Side-chain replacements in a nanobody against an Imm33-like protein

The target was an Imm33-like domain-containing protein from Pseudomonadota.

Target sequence: MHLEDLQKQICEKYNSKYIPLDGREMVAFAMQSLGQQPIYAVRIYLEKEENVSWFIHCGEYSSASDFYQAMHVSHLQEYLPKILPYLALEQGFHVIIDKHGYEDVWLNPIVE

Starting nanobody: EVQLLESGGGEVQPGGSLRLSCAASGFTVSSSLMSWYRQAPGKQREWVSIIVSSGKTGYAESVKGRFTISRDNAKNTLYLQMSSLRAEDTAVYYCARLVISSNRSRNGPFYQYWGQGTLVTVKP

In silico complex, binder last:
């Protein structure tokens, strides 16, 4: 199944513009949180010279300075494929999902 | 000051019920992303349930159908109603608040607050 089609379906479902990550955009993922539930993701507005668009973790958040690892989305695919359909949602979107079908997706315009 | 104070833990027989409470101060529960987590001895803390500001709820698979999260906006209090308790539910239960900030940060837009926990023991 084509990821682009899934991303467009999610964007239509939640009334989002379709804004796919460009080829060099990065995500911040908390690798040590892998395996916990639920999955949390937030797309931020980038300032000049920033390229990390999404902040993603599973279960418990930590403020530790080494909590997030920046990575290309192709690397995220091998760790957390379930979040990929959501990653074309426009900036300001929040996503909470789990492996058993819980899903909450909303736009918070105050994130900017 | 943000505070989360859990109560309602105790000992119970298998199949029993308890209601946990989390009295909140310094913020409004109904406008927050609120969760319950638990930590059994020697295990990693694990998610149990969530309620978001809209009132939509989610549950870990291991507790679906047995636990119910709710809130009382007038009392600014989060609840976890536990039923059909099993020995594997024995844990310290934590009330948690996740904040998603508009401020940019190298550590991302999230902040996590925890209560001190309340012990639930289901006797074998």
């Amino acid at each position: 199944m084509h990821l682009e089609d899934l991303q467009k379906q999610i964007c239509e479902k939640y009334n989002s513009k379709y804004i796919p990550l460009d080829g060099r955009e990065m995500v911040a993922f908390a690798m040590q949180s892998l395996g916990q539930q639920p999955i949390y993701a937030v797309r931020i507005y980038l300032e000049k010279e920033e390229n990390v668009s999404w902040f993603i973790h599973c279960g418990e958040y930590s403020s530790a300075s080494d909590f997030y690892q920046a990575m290309h989305v192709s690397h995220l695919q091998e760790y957390l494929p379930k979040i990929l359909p959501y990653l074309a949602l426009e900036q300001g979107f929040h996503v909470i999902i789990d492996k058993h079908g819980y899903e909450d997706v909303w736009l918070n315009p105050i994130v900017e | 000051e943000v505070q989360l104070l859990e109560s309602g833990g105790g000992e119970v027989q298998p199949g029993g019920s308890l209601r946990l409470s989390c009295a909140a101060s310094g913020f409004t529960v109904s406008s927050s992303l609120m969760s319950w987590y638990r930590q059994a001895p020697g295990k990693q803390r694990e998610w149990v349930s969530i309620i978001v500001s809209s009132g939509k709820t989610g549950y870990a698979e291991s507790v679906k159908g047995r636990f119910t999260i709710s809130r009382d906006n007038a009392k600014n209090t989060l609840y976890l109603q536990m039923s059909s308790l099993r020995a594997e539910d024995t844990a310290v239960y934590y009330c948690a608040r996740l904040v998603i900030s508009s401020n940019r940060s190298r550590n991302g837009p999230f902040y996590q607050y925890w209560g001190q926990g309340t012990l639930v023991t289901v006797k074998p």

All structures and binding effects here were predicted by a model, and experiments might show otherwise.

The first design carried G58L in CDR2 (residues are numbered sequentially along each chain). Its predicted binding was impaired relative to the start. The binder's Gly58 had only grazed the target's Tyr102, and with leucine no reliable complex emerged. There may have been too little room for a side chain, and the start remained the incumbent.

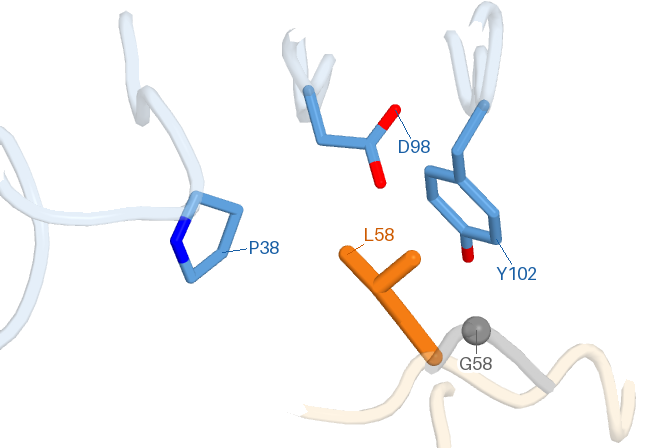
G58L near target Pro38, Asp98 and Tyr102, with the old residue in gray, the new one in orange and the target's residues in blue. Each close-up shows one of several predicted models, with close polar atoms joined by dashes; only those that persist from model to model count as bonds in the text.

With L98Q+S102D+G108D in CDR3, the nanobody was expected to bind less readily than the incumbent. Its Leu98 had rested on target Tyr40 and its Ser102 on target Ile110, while its Gly108 had brushed target Phe55 and Tyr68. The variant could not be placed with confidence. Added polarity and charge may have suited these largely nonpolar neighbors poorly, but no single replacement could be blamed.

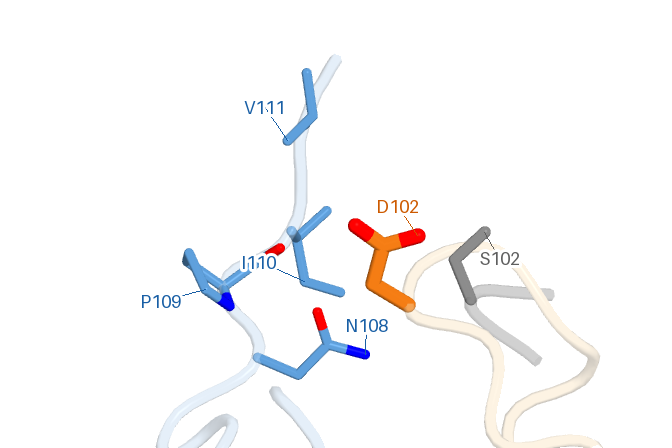
S102D beside target Asn108, Pro109, Ile110 and Val111.

Under P109N, the computed affinity moved downward. The CDR3 proline had lain against target Val42 and Phe55, and asparagine left the binding mode uncertain. Proline offers a nonpolar ring and restrains the backbone, and either property could have mattered.

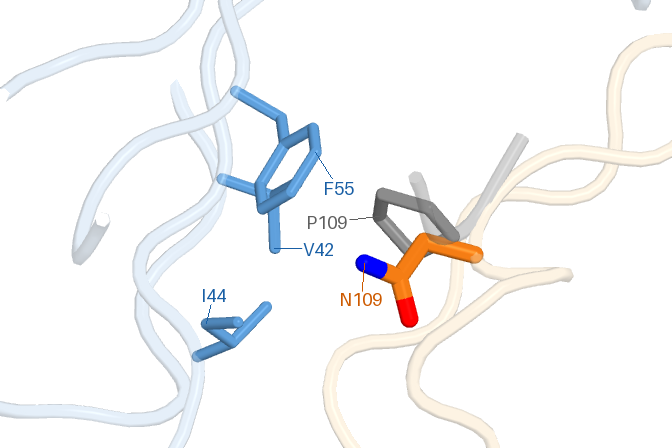
P109N with target Val42, Ile44 and Phe55.

In the V52R design, predicted binding was improved. Val52 of CDR2 had scarcely reached target Ile96, Tyr102 and Asp104. Arginine extended against target Asp104 and Trp106 and formed a salt bridge with the aspartate. Its length and positive charge seemed well matched to an acid beside an aromatic ring, and this design became the incumbent.

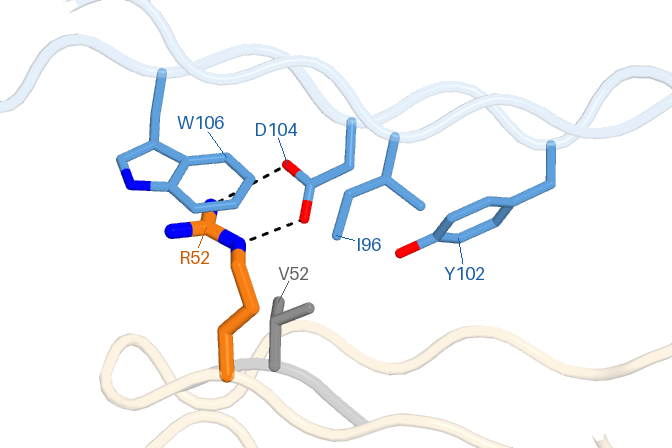
V52R with target Ile96, Tyr102, Asp104 and Trp106.

Carrying S101T, the nanobody was expected to bind about as before. Neither serine nor threonine at this CDR3 position kept a lasting contact with the target, so the extra methyl group apparently had little to act on. The replacement was not retained.

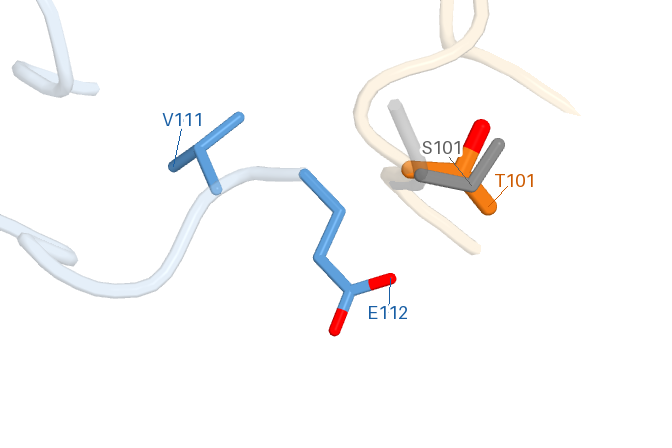
S101T near target Val111 and Glu112.

Under L33F+R106N+F110S, the modelled affinity fell steeply, and no dependable complex was found. Leu33 of CDR1 had lightly touched target Ile96 and Trp106, as Arg106 of CDR3 had touched target Ser65 and Tyr68. The binder's Phe110, by contrast, had nestled among target Val42, Phe55, His57 and Tyr61, with its backbone hydrogen-bonded to that tyrosine. Losing this ring was a plausible cause, although the other replacements may have contributed.

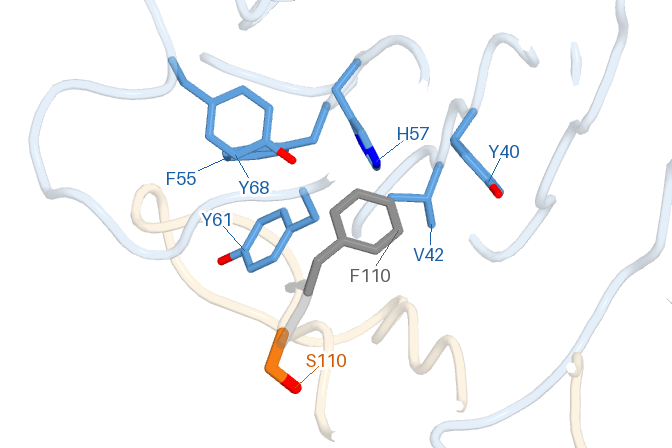
F110S among target Tyr40, Val42, Phe55, His57, Tyr61 and Tyr68.

For T57I+R104G+Q112D, predicted binding was severely impaired. Thr57 of CDR2 had only skimmed target Tyr102. In CDR3, Arg104 had formed salt bridges with target Glu47 and Glu50, and Gln112 had leaned on target Tyr61 and hydrogen-bonded to its backbone. The variant's placement was unresolved. Removing a positive charge while adding a negative one may have been costly near an acidic surface, but the effects could not be separated.

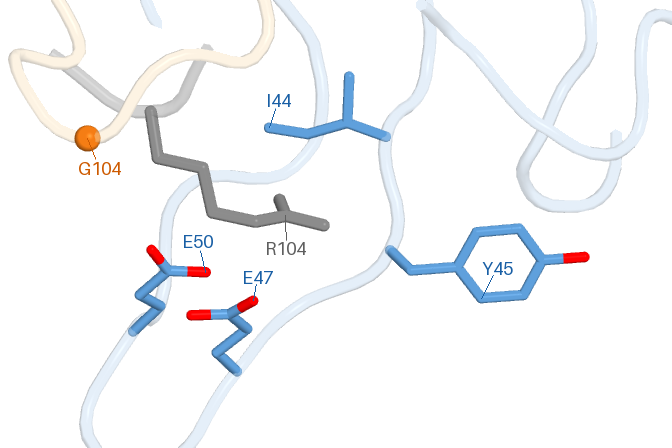
R104G, with the variant laid onto the earlier design's pose, near target Ile44, Tyr45, Glu47 and Glu50.

With K56D, the nanobody was expected to bind far less readily. Lys56 of CDR2 had made a salt bridge with target Asp104 and a hydrogen bond to the backbone of target Glu103. Aspartate gave no trustworthy bound structure. It probably forfeited both interactions and brought like charges together.

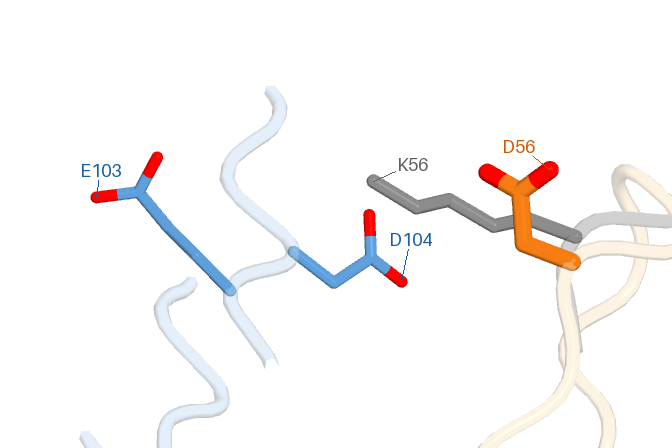
K56D beside target Glu103 and Asp104.

Under I50V, the computed affinity hardly moved. Ile50 of CDR2 had packed against target Tyr102, which the shorter valine only just reached. That contact therefore seemed to contribute little, and the incumbent kept its isoleucine.

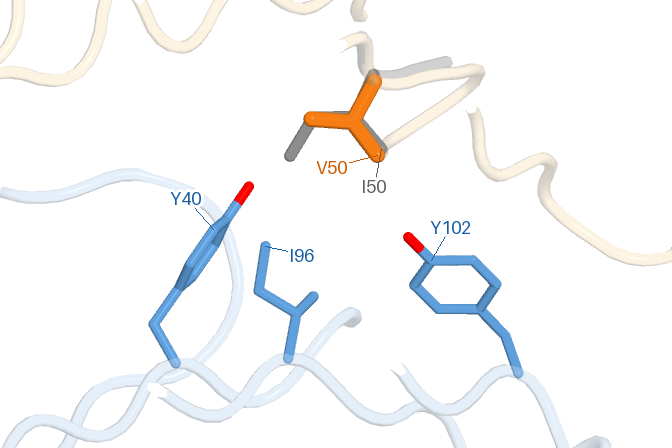
I50V with target Tyr40, Ile96 and Tyr102.

The R52Y design was greatly impaired in predicted binding. The binder's Arg52 had paired with target Asp104 and lain against target Trp106, whereas the tyrosine variant found no convincing position. An aromatic ring might suit a neighboring tryptophan, but it cannot supply a salt bridge, and this was a likely reason for the loss.

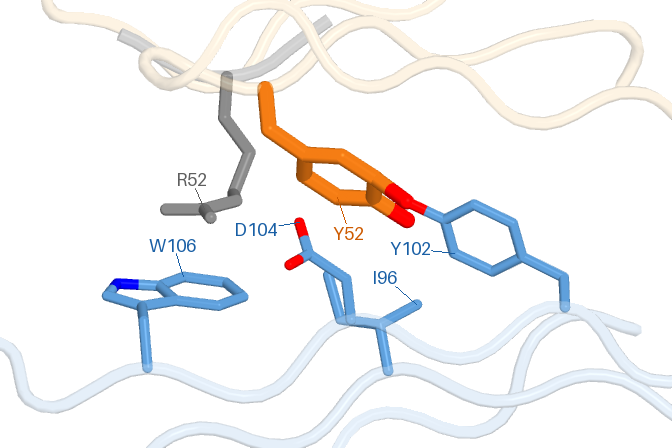
R52Y with target Ile96, Tyr102, Asp104 and Trp106.

Given F110M, the nanobody was predicted to bind much less readily. Methionine still met target Val42, Phe55, His57 and Tyr61 and kept the backbone hydrogen bond, while framework Trp47 even gained a contact with target Tyr102. The contacts thus did not explain the result. Possibly a flexible chain could not reproduce the fit of a flat, rigid ring among aromatic neighbors.

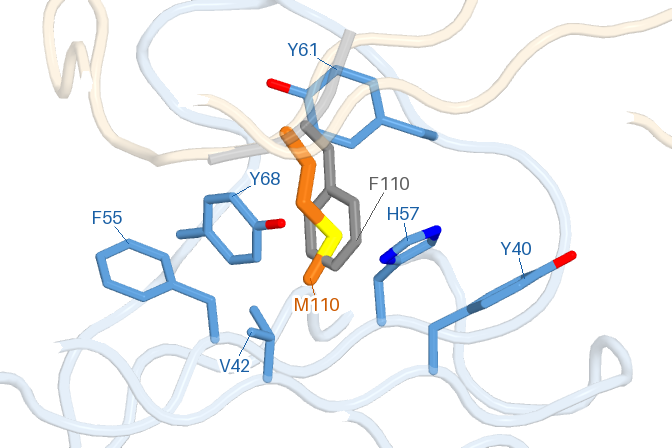
F110M among target Tyr40, Val42, Phe55, His57, Tyr61 and Tyr68.

Under R104G+G108S+Y111K, all in CDR3, the modelled affinity moved upward. The new Ser108 hydrogen-bonded to target Tyr61, where glycine had merely brushed target Phe55 and Tyr68. The binder's Lys111, like the tyrosine before it, made only glancing contact with target Tyr61. Its Gly104 gave up the salt bridges to target Glu47 and Glu50, and its Asn107 lost hydrogen bonds to target Tyr61 and Ser63.

The serine's bond or a resettled loop may have outweighed these losses, though no replacement was tested alone. Since R104G had also appeared in a much poorer design, the outcome seemed to depend on what accompanied it. All three replacements joined V52R in the new incumbent.

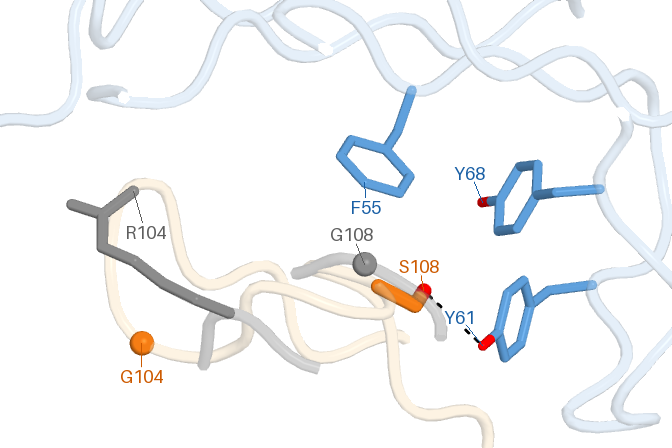
R104G+G108S, with the old binder laid onto the new pose, shown with target Phe55, Tyr61 and Tyr68.

In the F110E design, predicted binding was badly impaired. The incumbent's Phe110 had contacted target Tyr40, Val42, Phe55, His57 and Tyr61. Glutamate kept only the packing and backbone hydrogen bond with Tyr61 and added a hydrogen bond to target Tyr68, while the binder's Pro109 lost contact with target Ile44. The new bond apparently could not repay the cost of exchanging a ring for a charge at this largely hydrophobic site.

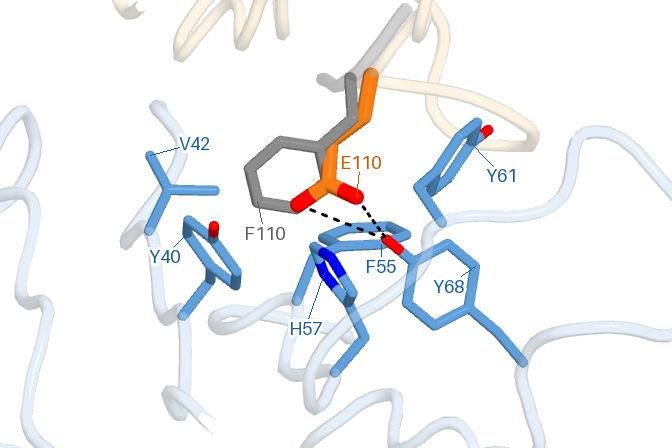
F110E among target Tyr40, Val42, Phe55, His57, Tyr61 and Tyr68.

With K56R, the nanobody was expected to bind much as the incumbent did. Arginine preserved the salt bridge to target Asp104 and the hydrogen bond to the backbone of target Glu103, although the binder's Phe110 no longer packed against target Tyr40. Either long, positive side chain seemed to serve, and lysine was kept.

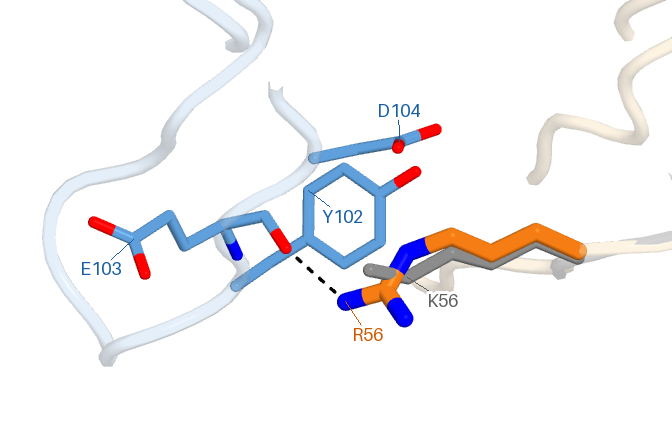
K56R beside target Tyr102, Glu103 and Asp104.

Under R52L, the computed affinity dropped sharply. Leucine still lay against target Asp104 and Trp106, but the salt bridge was gone, and the binder's Lys56 lost its hydrogen bond to target Glu103. Taken with the valine and tyrosine variants, this suggested that position 52 needed charge as well as packing.

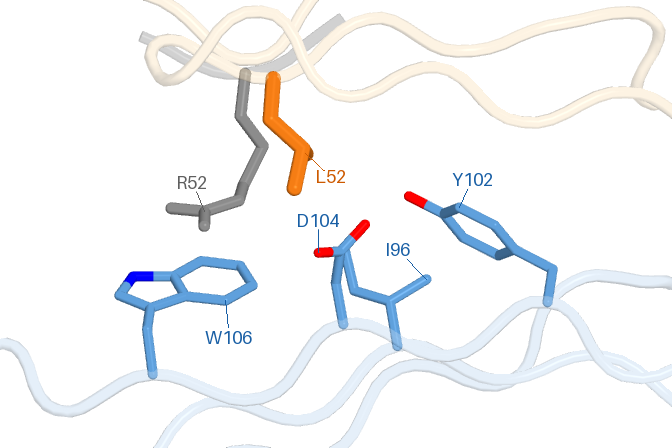
R52L with target Ile96, Tyr102, Asp104 and Trp106.

For I50W, predicted binding was strongly impaired. In this incumbent, Ile50 had made only faint contact with target Tyr40, Ile96 and Tyr102. Tryptophan pressed against Ile96, but framework Tyr37 lost its packing and hydrogen bond with target Gly59, and framework Trp47 lost contact with target Gln37. Given that valine had been tolerated, the bulky ring probably pushed the framework out of position.

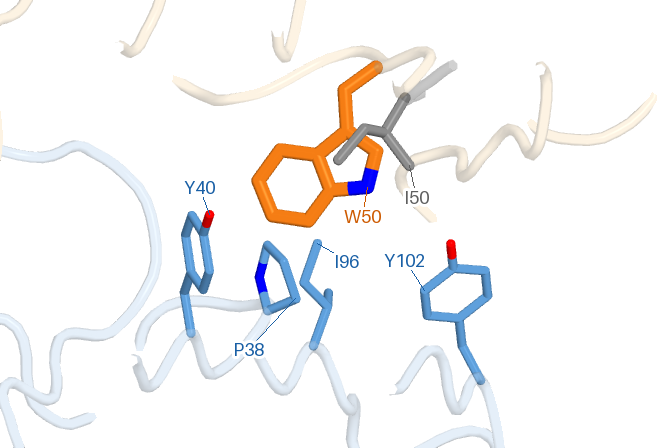
I50W with target Pro38, Tyr40, Ile96 and Tyr102.

The best design of the series carried V52R+R104G+G108S+Y111K. It was predicted to bind far better than the start, and its interface was modelled with moderate confidence.

Final nanobody: EVQLLESGGGEVQPGGSLRLSCAASGFTVSSSLMSWYRQAPGKQREWVSIIRSSGKTGYAESVKGRFTISRDNAKNTLYLQMSSLRAEDTAVYYCARLVISSNGSRNSPFKQYWGQGTLVTVKP

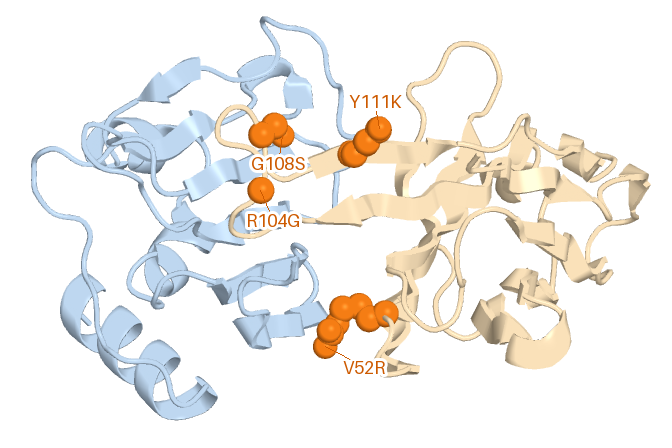
The whole final complex, with the target in pale blue, the binder in pale orange and the side chains that differ from the start as orange spheres.

Against this target, the predictions favored positive charge in CDR2 and hydrophobic packing in CDR3. The target's Asp104 was best met by arginine at binder position 52, which also reached target Trp106, and by lysine or arginine at 56. The target surface around Val42, Phe55, His57 and Tyr61 favored phenylalanine at binder position 110, with proline at 109. Serine at 108, hydrogen-bonded to target Tyr61, was favored in combination with the binder's Gly104 and Lys111. Framework Tyr37, Arg45, Trp47 and Trp114 added contacts around target Gln37, Pro38, Gly59 and Glu60, although they were never varied.

The predictions disfavored uncharged side chains at binder position 52, an acid at 56, and methionine or glutamate in place of the ring at 110. They also went against added bulk at 50 and 58, where isoleucine or valine at the former and glycine at the latter fared best.